The target was nuclear receptor 2C2-associated protein. Its binding site lay mostly on loops, combining exposed aromatic side chains, a glycine-rich turn and an acidic stretch, and the binder was a nanobody of 119 residues. The structures and all effects on binding described here came from computed predictions, not from measurement.

Target sequence: MSLIELHEPIIKVSSTYQRDVKNFGKQFMTDNDDETCWNSDQGSPQSILINFEENEVCPKTLICMFQGGFAGKECEIKGFINDTWETITEFYPEDSNNLQSFPLNMTEVCSKFKIIFKSSTDFYGRIIIYKLDLQE

Starting nanobody: EVQLVESGGGLVQPGGSLRLSCAASGRTDSILVMGWFRQAPGQEREFVALIAVSSGYTDYSDSAKGRFTISRDNAKNTVYLQMNSLKPEDTGVYFCAAGAAGPKGLAYWGQGTQVTVSS

Backbone model:
């Protein structure tokens, strides 16, 4: 079950290519259109903040579809638990356009998550994502 | 603004080869991906190959895999499509495209170059 479809959290990204949010913004990661995507600007790290506001959730799976050549390389997802950002899972995507699933080792609930792409398969640190989801 | 100019199309016999070129000019530092699409008469434009400019990651349609190779000359801002073992069904206009990722991100298109494969 998609927690993003269910709760429609507030999503923020670290950067958007050319600051053109209309064409490359965060909304394209969750619009269920495999042909639209968020394009970050250059630089590492890049990040996504997901805020479920008053809804506390315990996701079991992170879903991500990158553009090959612009995939996360060394990545982590953190949750805001007990007033601190705690690492839930480190993950290392394949450099491909395939839909990828990353199991999460989460046993508590929280309402705020941060996905951090510490490095990218792109030399300039850019991240491109067609689909992002958190599932329980 | 980016301009794309294709060249290298032509008439070739089945089993033959062609090498297409696409030269990019203008503000090319903003280009993340470049690729090739083709369109046969009466058909929709279809994806052929894509290259991520910085990393060199390549992707191909099923019909192109094993026969076509996309490559890039970093010094010239030029991408190539080496087409081998050509078949009549490869006939069409081949378009170069460039931009950010995704179909909505490919903001720049060339005018196309004709490839005809027939006896």
């Amino acid at each position: 079950m998609s927690l993003i479809e269910l709760h429609e959290p507030i999503i923020k990204v670290s950067s958007t290519y050319q600051r053109d949010v209309k064409n490359f913004g965060k909304q394209f990661m969750t619009d269920n259109d495999d042909e639209t995507c968020w394009n970050s600007d250059q630089g590492s790290p890049q990040s996504i903040l997901i805020n479920f506001e008053e809804n506390e959730v315990c996701p079991k799976t992170l879903i991500c579809m990158f553009q090959g050549g612009f995939a996360g390389k060394e990545c982590e997802i953190k949750g805001f638990i007990n007033d601190t950002w705690e690492t839930i899972t480190e993950f290392y995507p394949e450099d491909s356009n395939n839909l990828q699933s990353f199991p999460l080792n989460m046993t508590e609930v929280c309402s705020k998550f941060k996905i951090i792409f510490k490095s990218s398969t792109d030399f300039y640190g850019r991240i491109i994502i067609y689909k992002l989801d958190l599932q329980e | 603004e980016v301009q794309l100019v294709e060249s290298g199309g032509g008439l070739v016999q089945p089993g033959g080869s062609l090498r297409l070129s696409c030269a990019a000019s203008g503000r090319t530092d903003s280009i993340l991906v470049m690729g090739w699409f083709r369109q046969a008469p009466g058909q929709e434009r279809e994806f052929v190959a894509l290259i991520a400019v910085s990393s060199g990651y390549t992707d191909y349609s099923d019909s192109a895999k094993g026969r076509f190779t996309i490559s890039r000359d970093n010094a010239k801002n030029t991408v190539y499509l080496q087409m081998n073992s050509l078949k009549p069904e490869d006939t069409g206009v081949y378009f170069c495209a460039a931009g950010a990722a995704g179909p909505k991100g490919l903001a720049y298109w060339g005018q196309g170059t004709q490839v005809t494969v027939s006896s």

Numbering runs sequentially along each chain rather than by an antibody scheme, and mutations are always in the binder. At the outset, CDR1 lay against target Y17, F70 and R126. CDR2 covered the target's G68 to F70 turn and the loops beside it, while CDR3 reached across target F24, E35, T36 and N39.

The first candidate, I31F/L32M, was predicted to enhance affinity and became the parent sequence. Binder M32 kept the leucine's place against target Y17, F70 and R126, while F31 grazed R126 from a position that had made no steady contact. A flexible methionine may fit this largely aromatic surface better, but the contacts changed little and neither mutation was tested alone.

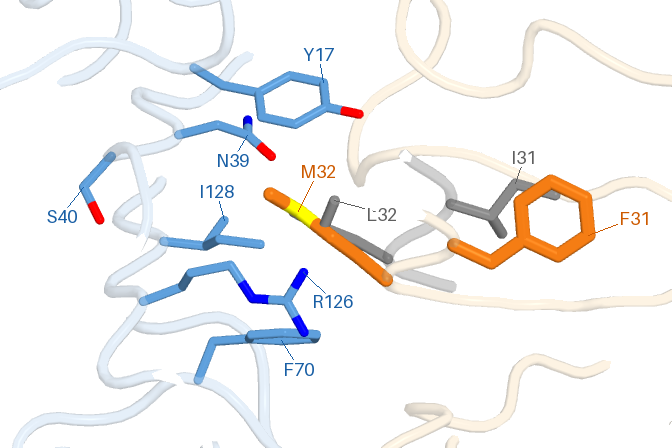
I31F and L32M near target Y17, F70 and R126, with old side chains in gray, new ones in orange and target residues in blue. Each close-up shows one of several predicted models, with close polar atoms joined by dashes; the text goes by what most predictions agree on, which may be fewer bonds.

For D59L/A101H/P103N, modelled binding was far weaker than that of the parent sequence. Binder H101 added hydrogen bonds to target Q67 and Y130, but N103 lost the proline's packing against target E35, and binder L59 remained peripheral. The new hydrogen bonds evidently did not cover the cost of the combination.

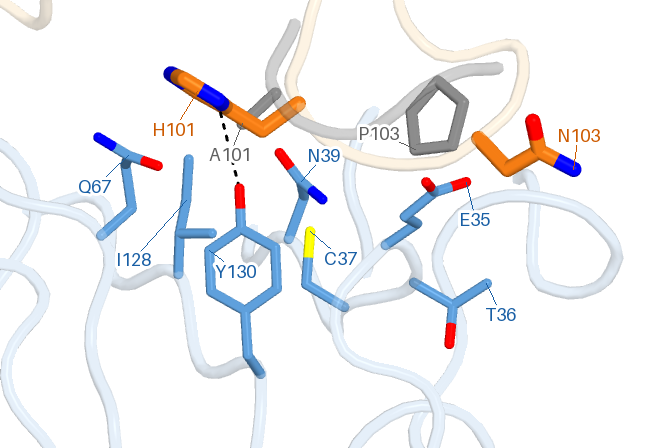
A101H and P103N with target E35, N39, Q67 and Y130.

With S54A/S55Q/G102Q, predicted binding appeared greatly diminished. The two serines had only brushed the target, as had the glycine near target E35, C37 and Y130. The variant could not be placed reliably, so its contacts offered no explanation.

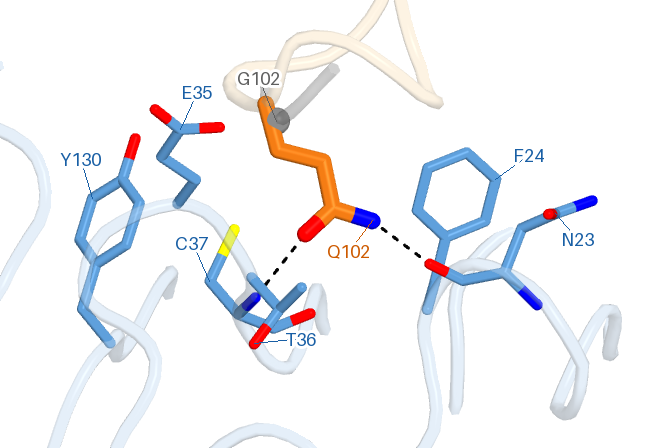
G102Q with target F24, E35, C37 and Y130.

The S55A/A101V/G102V mutations decreased computed affinity. Both valines found packing, V101 against target C37 and I128 and V102 against target F24. However, the backbone hydrogen bond from position 101 to target N39 disappeared, as did the packing of binder P103 on target E35. Branched side chains may have shifted the loop.

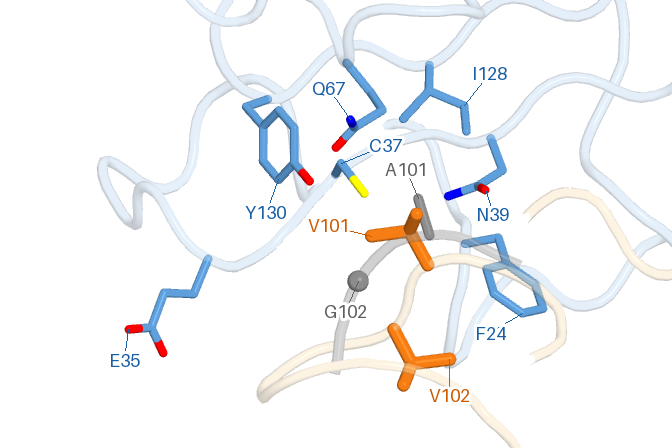
A101V and G102V with target F24, C37, N39 and I128.

A52S was predicted to be an affinity-reducing change. The alanine had rested on target F70, whereas the serine only skimmed that turn. Binder S54 gained contacts nearby, but binder V33 left F70 and binder Y57 lost its hold on target G69 and N97. A methyl group probably suits the phenyl ring better than a hydroxyl does.

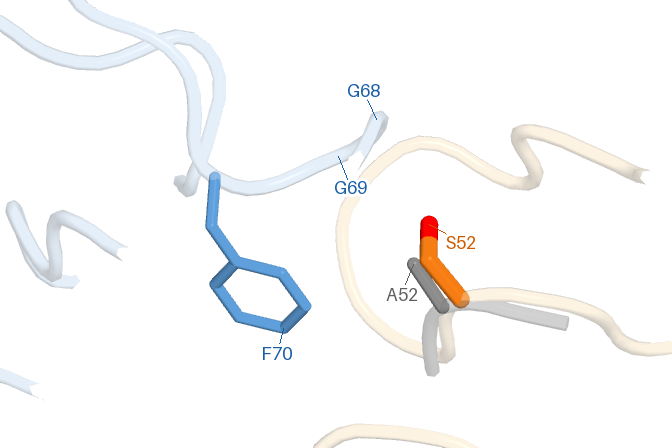
A52S beside target G68, G69 and F70.

Binding of the Y57D candidate was computed to be much weaker than that of the parent sequence. The tyrosine had spanned target G68, G69, D95 and S96 and hydrogen-bonded to N97, and with aspartate no dependable binding mode emerged. Losing the broad ring and putting negative charge near target D95 could both have contributed.

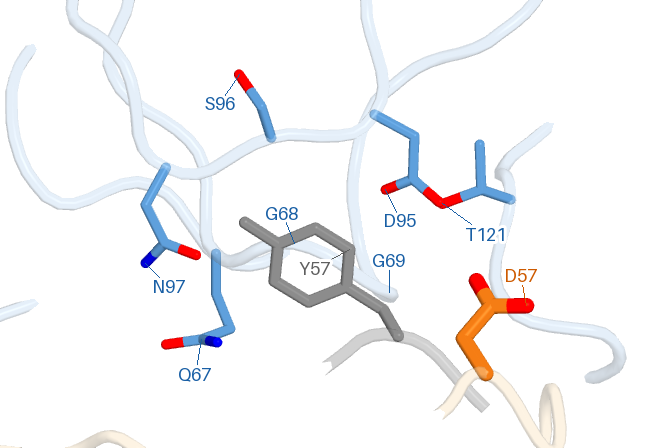
Y57D with target G68, G69, D95, S96 and N97.

In the presence of P103R, predicted binding was greatly enhanced, and the mutation joined the parent sequence. Proline had simply leaned on target E35. Arginine kept that contact and added salt bridges to target D33 and E35, plus a main-chain hydrogen bond with E35. Its charge complements this acidic loop, and replacing proline also frees a backbone amide, so both features may have helped.

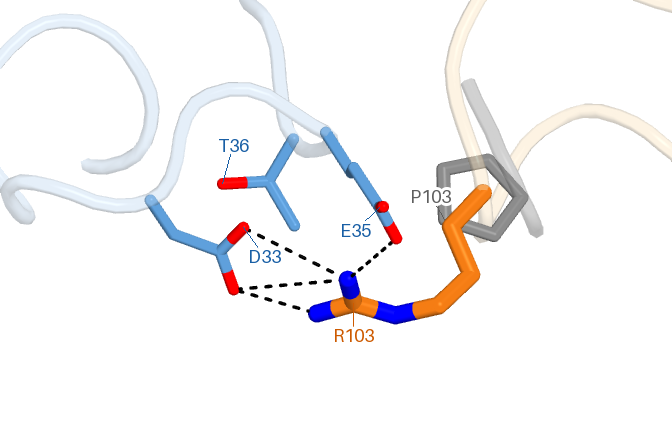
P103R with target D33, E35 and T36.

M32L/S54G/K104R lowered the expected affinity. Binder L32 touched the same residues as the methionine, and R104 kept the lysine's packing while adding a hydrogen bond to target N23. Binder G54 gave up the serine's light contacts around target D122 and F123, a small loss that did not clearly account for the result.

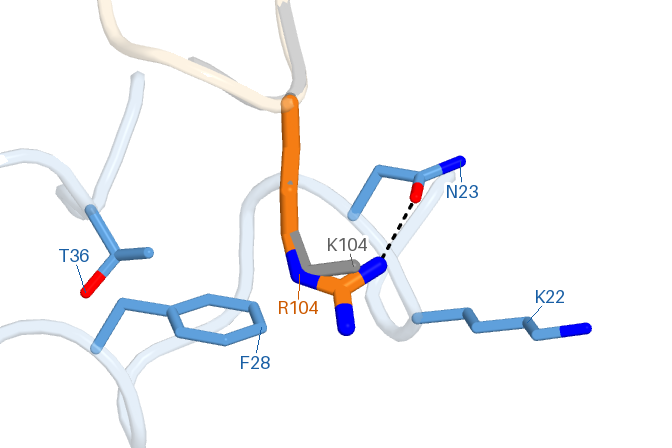
K104R with target N23, F28 and T36.

On its own, A101G was modelled as an affinity-reducing mutation. The backbone hydrogen bond to target N39 survived, but packing against target Q67 and I128 went with the methyl group. Binder R103 also lost its salt bridges, suggesting that the effect spread along CDR3.

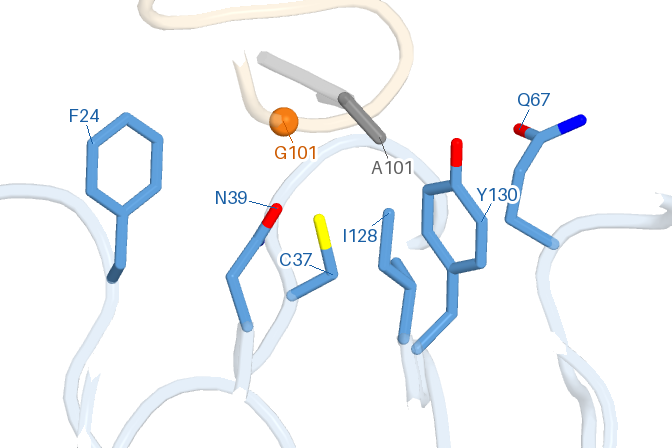
A101G with target N39, Q67 and I128.

For the A52S/A101G pair, predicted binding fell far below that of the parent sequence. Binder S52 traded packing on target F70 for a hydrogen bond to the target's G68 backbone, and G101 again lacked the alanine's packing. Binder Y57 also slipped from target G69 and D95. The two separately unfavorable mutations seemed to compound each other.

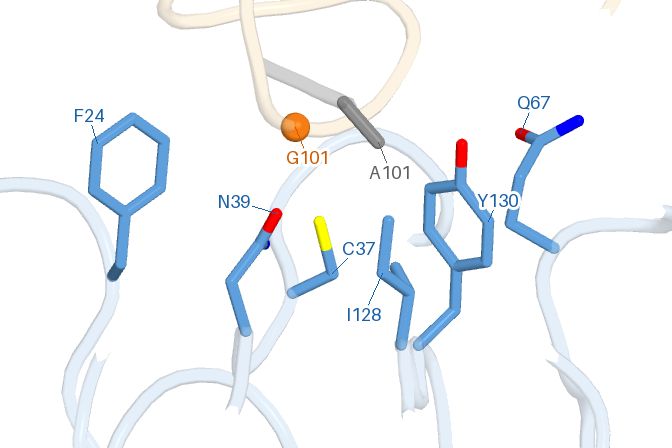
A101G among target F24, N39, Q67 and I128.

With A100G/A101G/G105Y, binding appeared enhanced in the prediction, and all three mutations were carried forward. Binder Y105 settled against target N23, F28 and T36, where glycine had merely grazed target F24. Positions 100 and 101 gave up packing, but binder M32, L50 and D59 gained contacts with target I128, Q67 and N97, respectively. Since A101G alone had been unfavorable, its effect was presumably offset or altered by its companions, perhaps because a more flexible loop let the tyrosine settle.

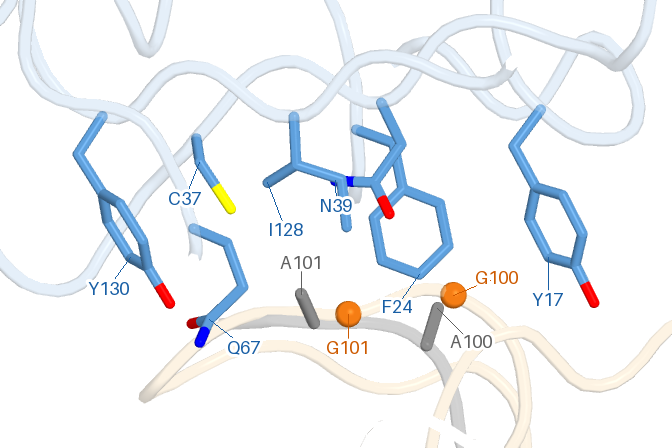
A100G and A101G with target Y17, F24, N39 and I128.

M32L/K104R left computed affinity essentially unaltered, and the parent sequence was retained. Leucine kept the methionine's contacts except that with target N39. Binder K104 by now formed a salt bridge to target D33, which arginine preserved while adding one to E35. Both swaps conserved the chemistry, consistent with the similar outcome.

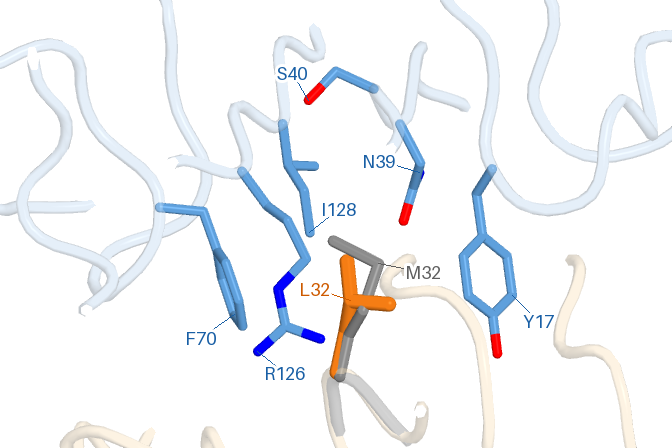
M32L with target Y17, N39, F70, R126 and I128.

S30G/G102Y/A107G was predicted to reduce affinity sharply. Binder G30 kept the backbone hydrogen bond to target Y17, and Y102 made new contacts with target N23, F24 and the E35 to C37 stretch. Yet binder G107 lost the alanine's packing on F24, binder K104 lost its main-chain bond to target E35, and binder Y105 left target F28. The added ring may have displaced its neighbors.

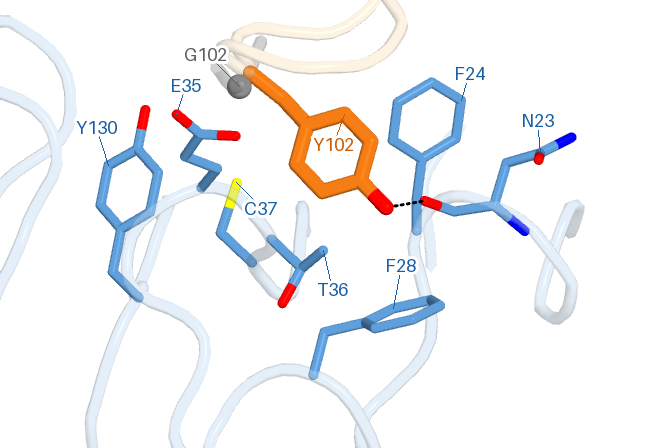
G102Y with target N23, F24, E35, T36 and C37.

The G100I/K104A candidate bound far more weakly than the parent sequence in the model. Isoleucine packed against target Y17 and F24, which glycine had only skimmed, while alanine lost the lysine's salt bridge to target D33 and main-chain bond to E35. Added bulk, lost charge or both could have been responsible.

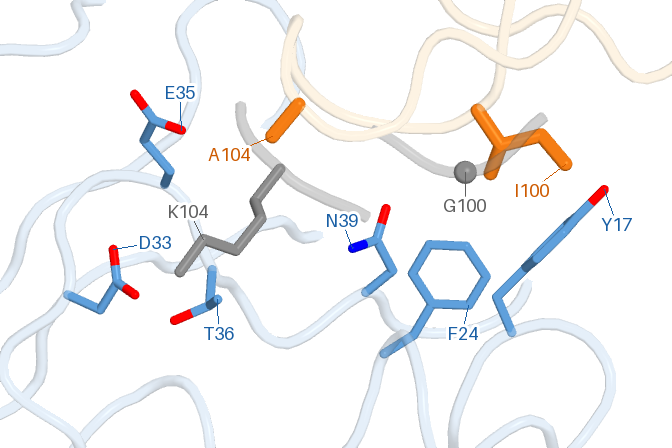
G100I and K104A with target Y17, F24, D33 and E35.

In the presence of L50M/D59E/G99F, expected binding was severely diminished. Binder L50 had rested on target Q67, D59 had hydrogen-bonded to target N97, and G99 had lain close to target Y17. No trustworthy complex was obtained, leaving the cause unresolved.

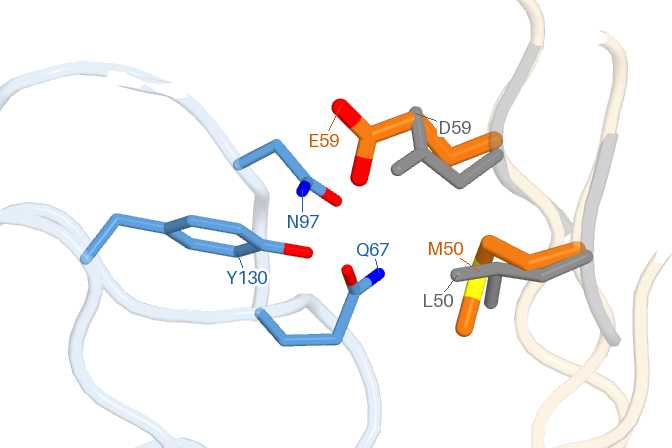
L50M and D59E laid onto the parent sequence's pose, with target Q67, N97 and Y130.

The single mutation G100N greatly decreased predicted affinity. Unlike glycine, asparagine hydrogen-bonded to target Y17 and packed against Y17 and F24. However, binder M32 lost target I128 and binder L50 lost target Q67, just as in the candidate containing G100I. A larger side chain here probably moved other parts of the binder off the surface.

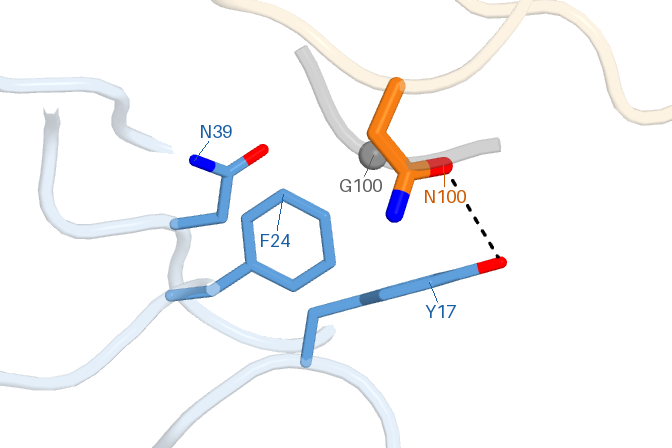
G100N with target Y17, F24 and N39.

Y57T/R103K was computed to be an affinity-reducing change. Lysine reproduced the arginine's contacts with target E35 and Y130, whereas threonine reached only target G68, losing G69 and S96. That pointed toward the missing ring, although the two mutations were not separated.

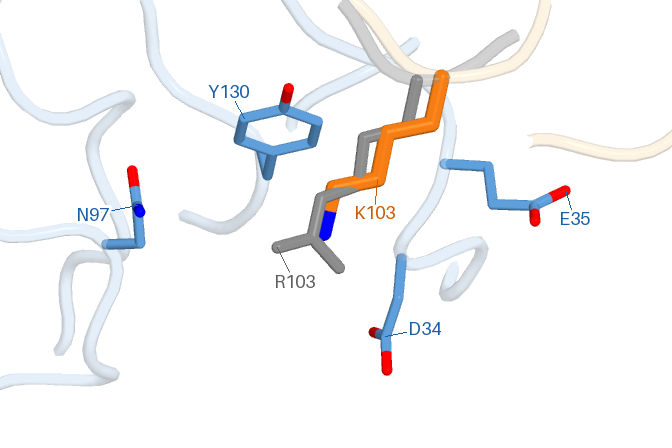
R103K with target D34, E35 and Y130.

The best design overall therefore carried I31F/L32M/A100G/A101G/P103R/G105Y. It had a confidently modelled interface and was predicted to bind far better than the starting nanobody.

Final nanobody: EVQLVESGGGLVQPGGSLRLSCAASGRTDSFMVMGWFRQAPGQEREFVALIAVSSGYTDYSDSAKGRFTISRDNAKNTVYLQMNSLKPEDTGVYFCAAGGGGRKYLAYWGQGTQVTVSS

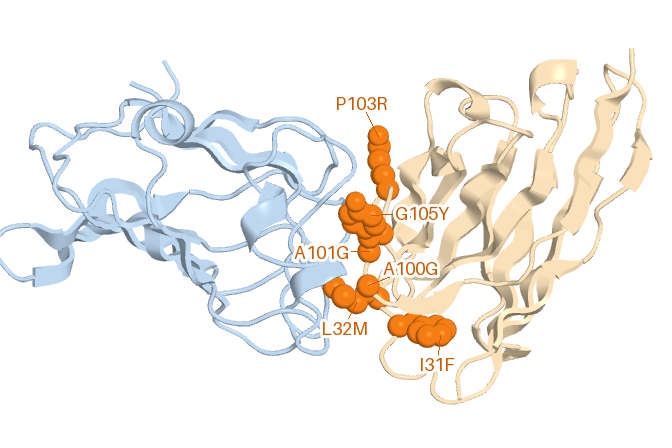
The final complex, with the target in pale blue, the binder in pale orange and side chains that differ from the start as orange spheres.

Taken together, the predictions favored nonpolar binder residues around target Y17 and F70: methionine or possibly leucine at 32, the retained valine at 33, and alanine at 52. They favored tyrosine at binder position 57 across the target's glycine-rich turn, and basic residues at 103 and 104 facing target D33 and E35, with P103R the clearest single gain. In CDR3, tyrosine at 105 against target N23, F28 and T36 was favored together with glycines at 100 and 101, the latter keeping its backbone bond to target N39. The changes to avoid were serine at binder position 52, a short polar or acidic residue at 57, and larger side chains at 100 to 102, though bulk at 101 and 102 was tried only in combinations. Such side chains often made new contacts of their own, but contacts elsewhere were lost and predicted binding fell.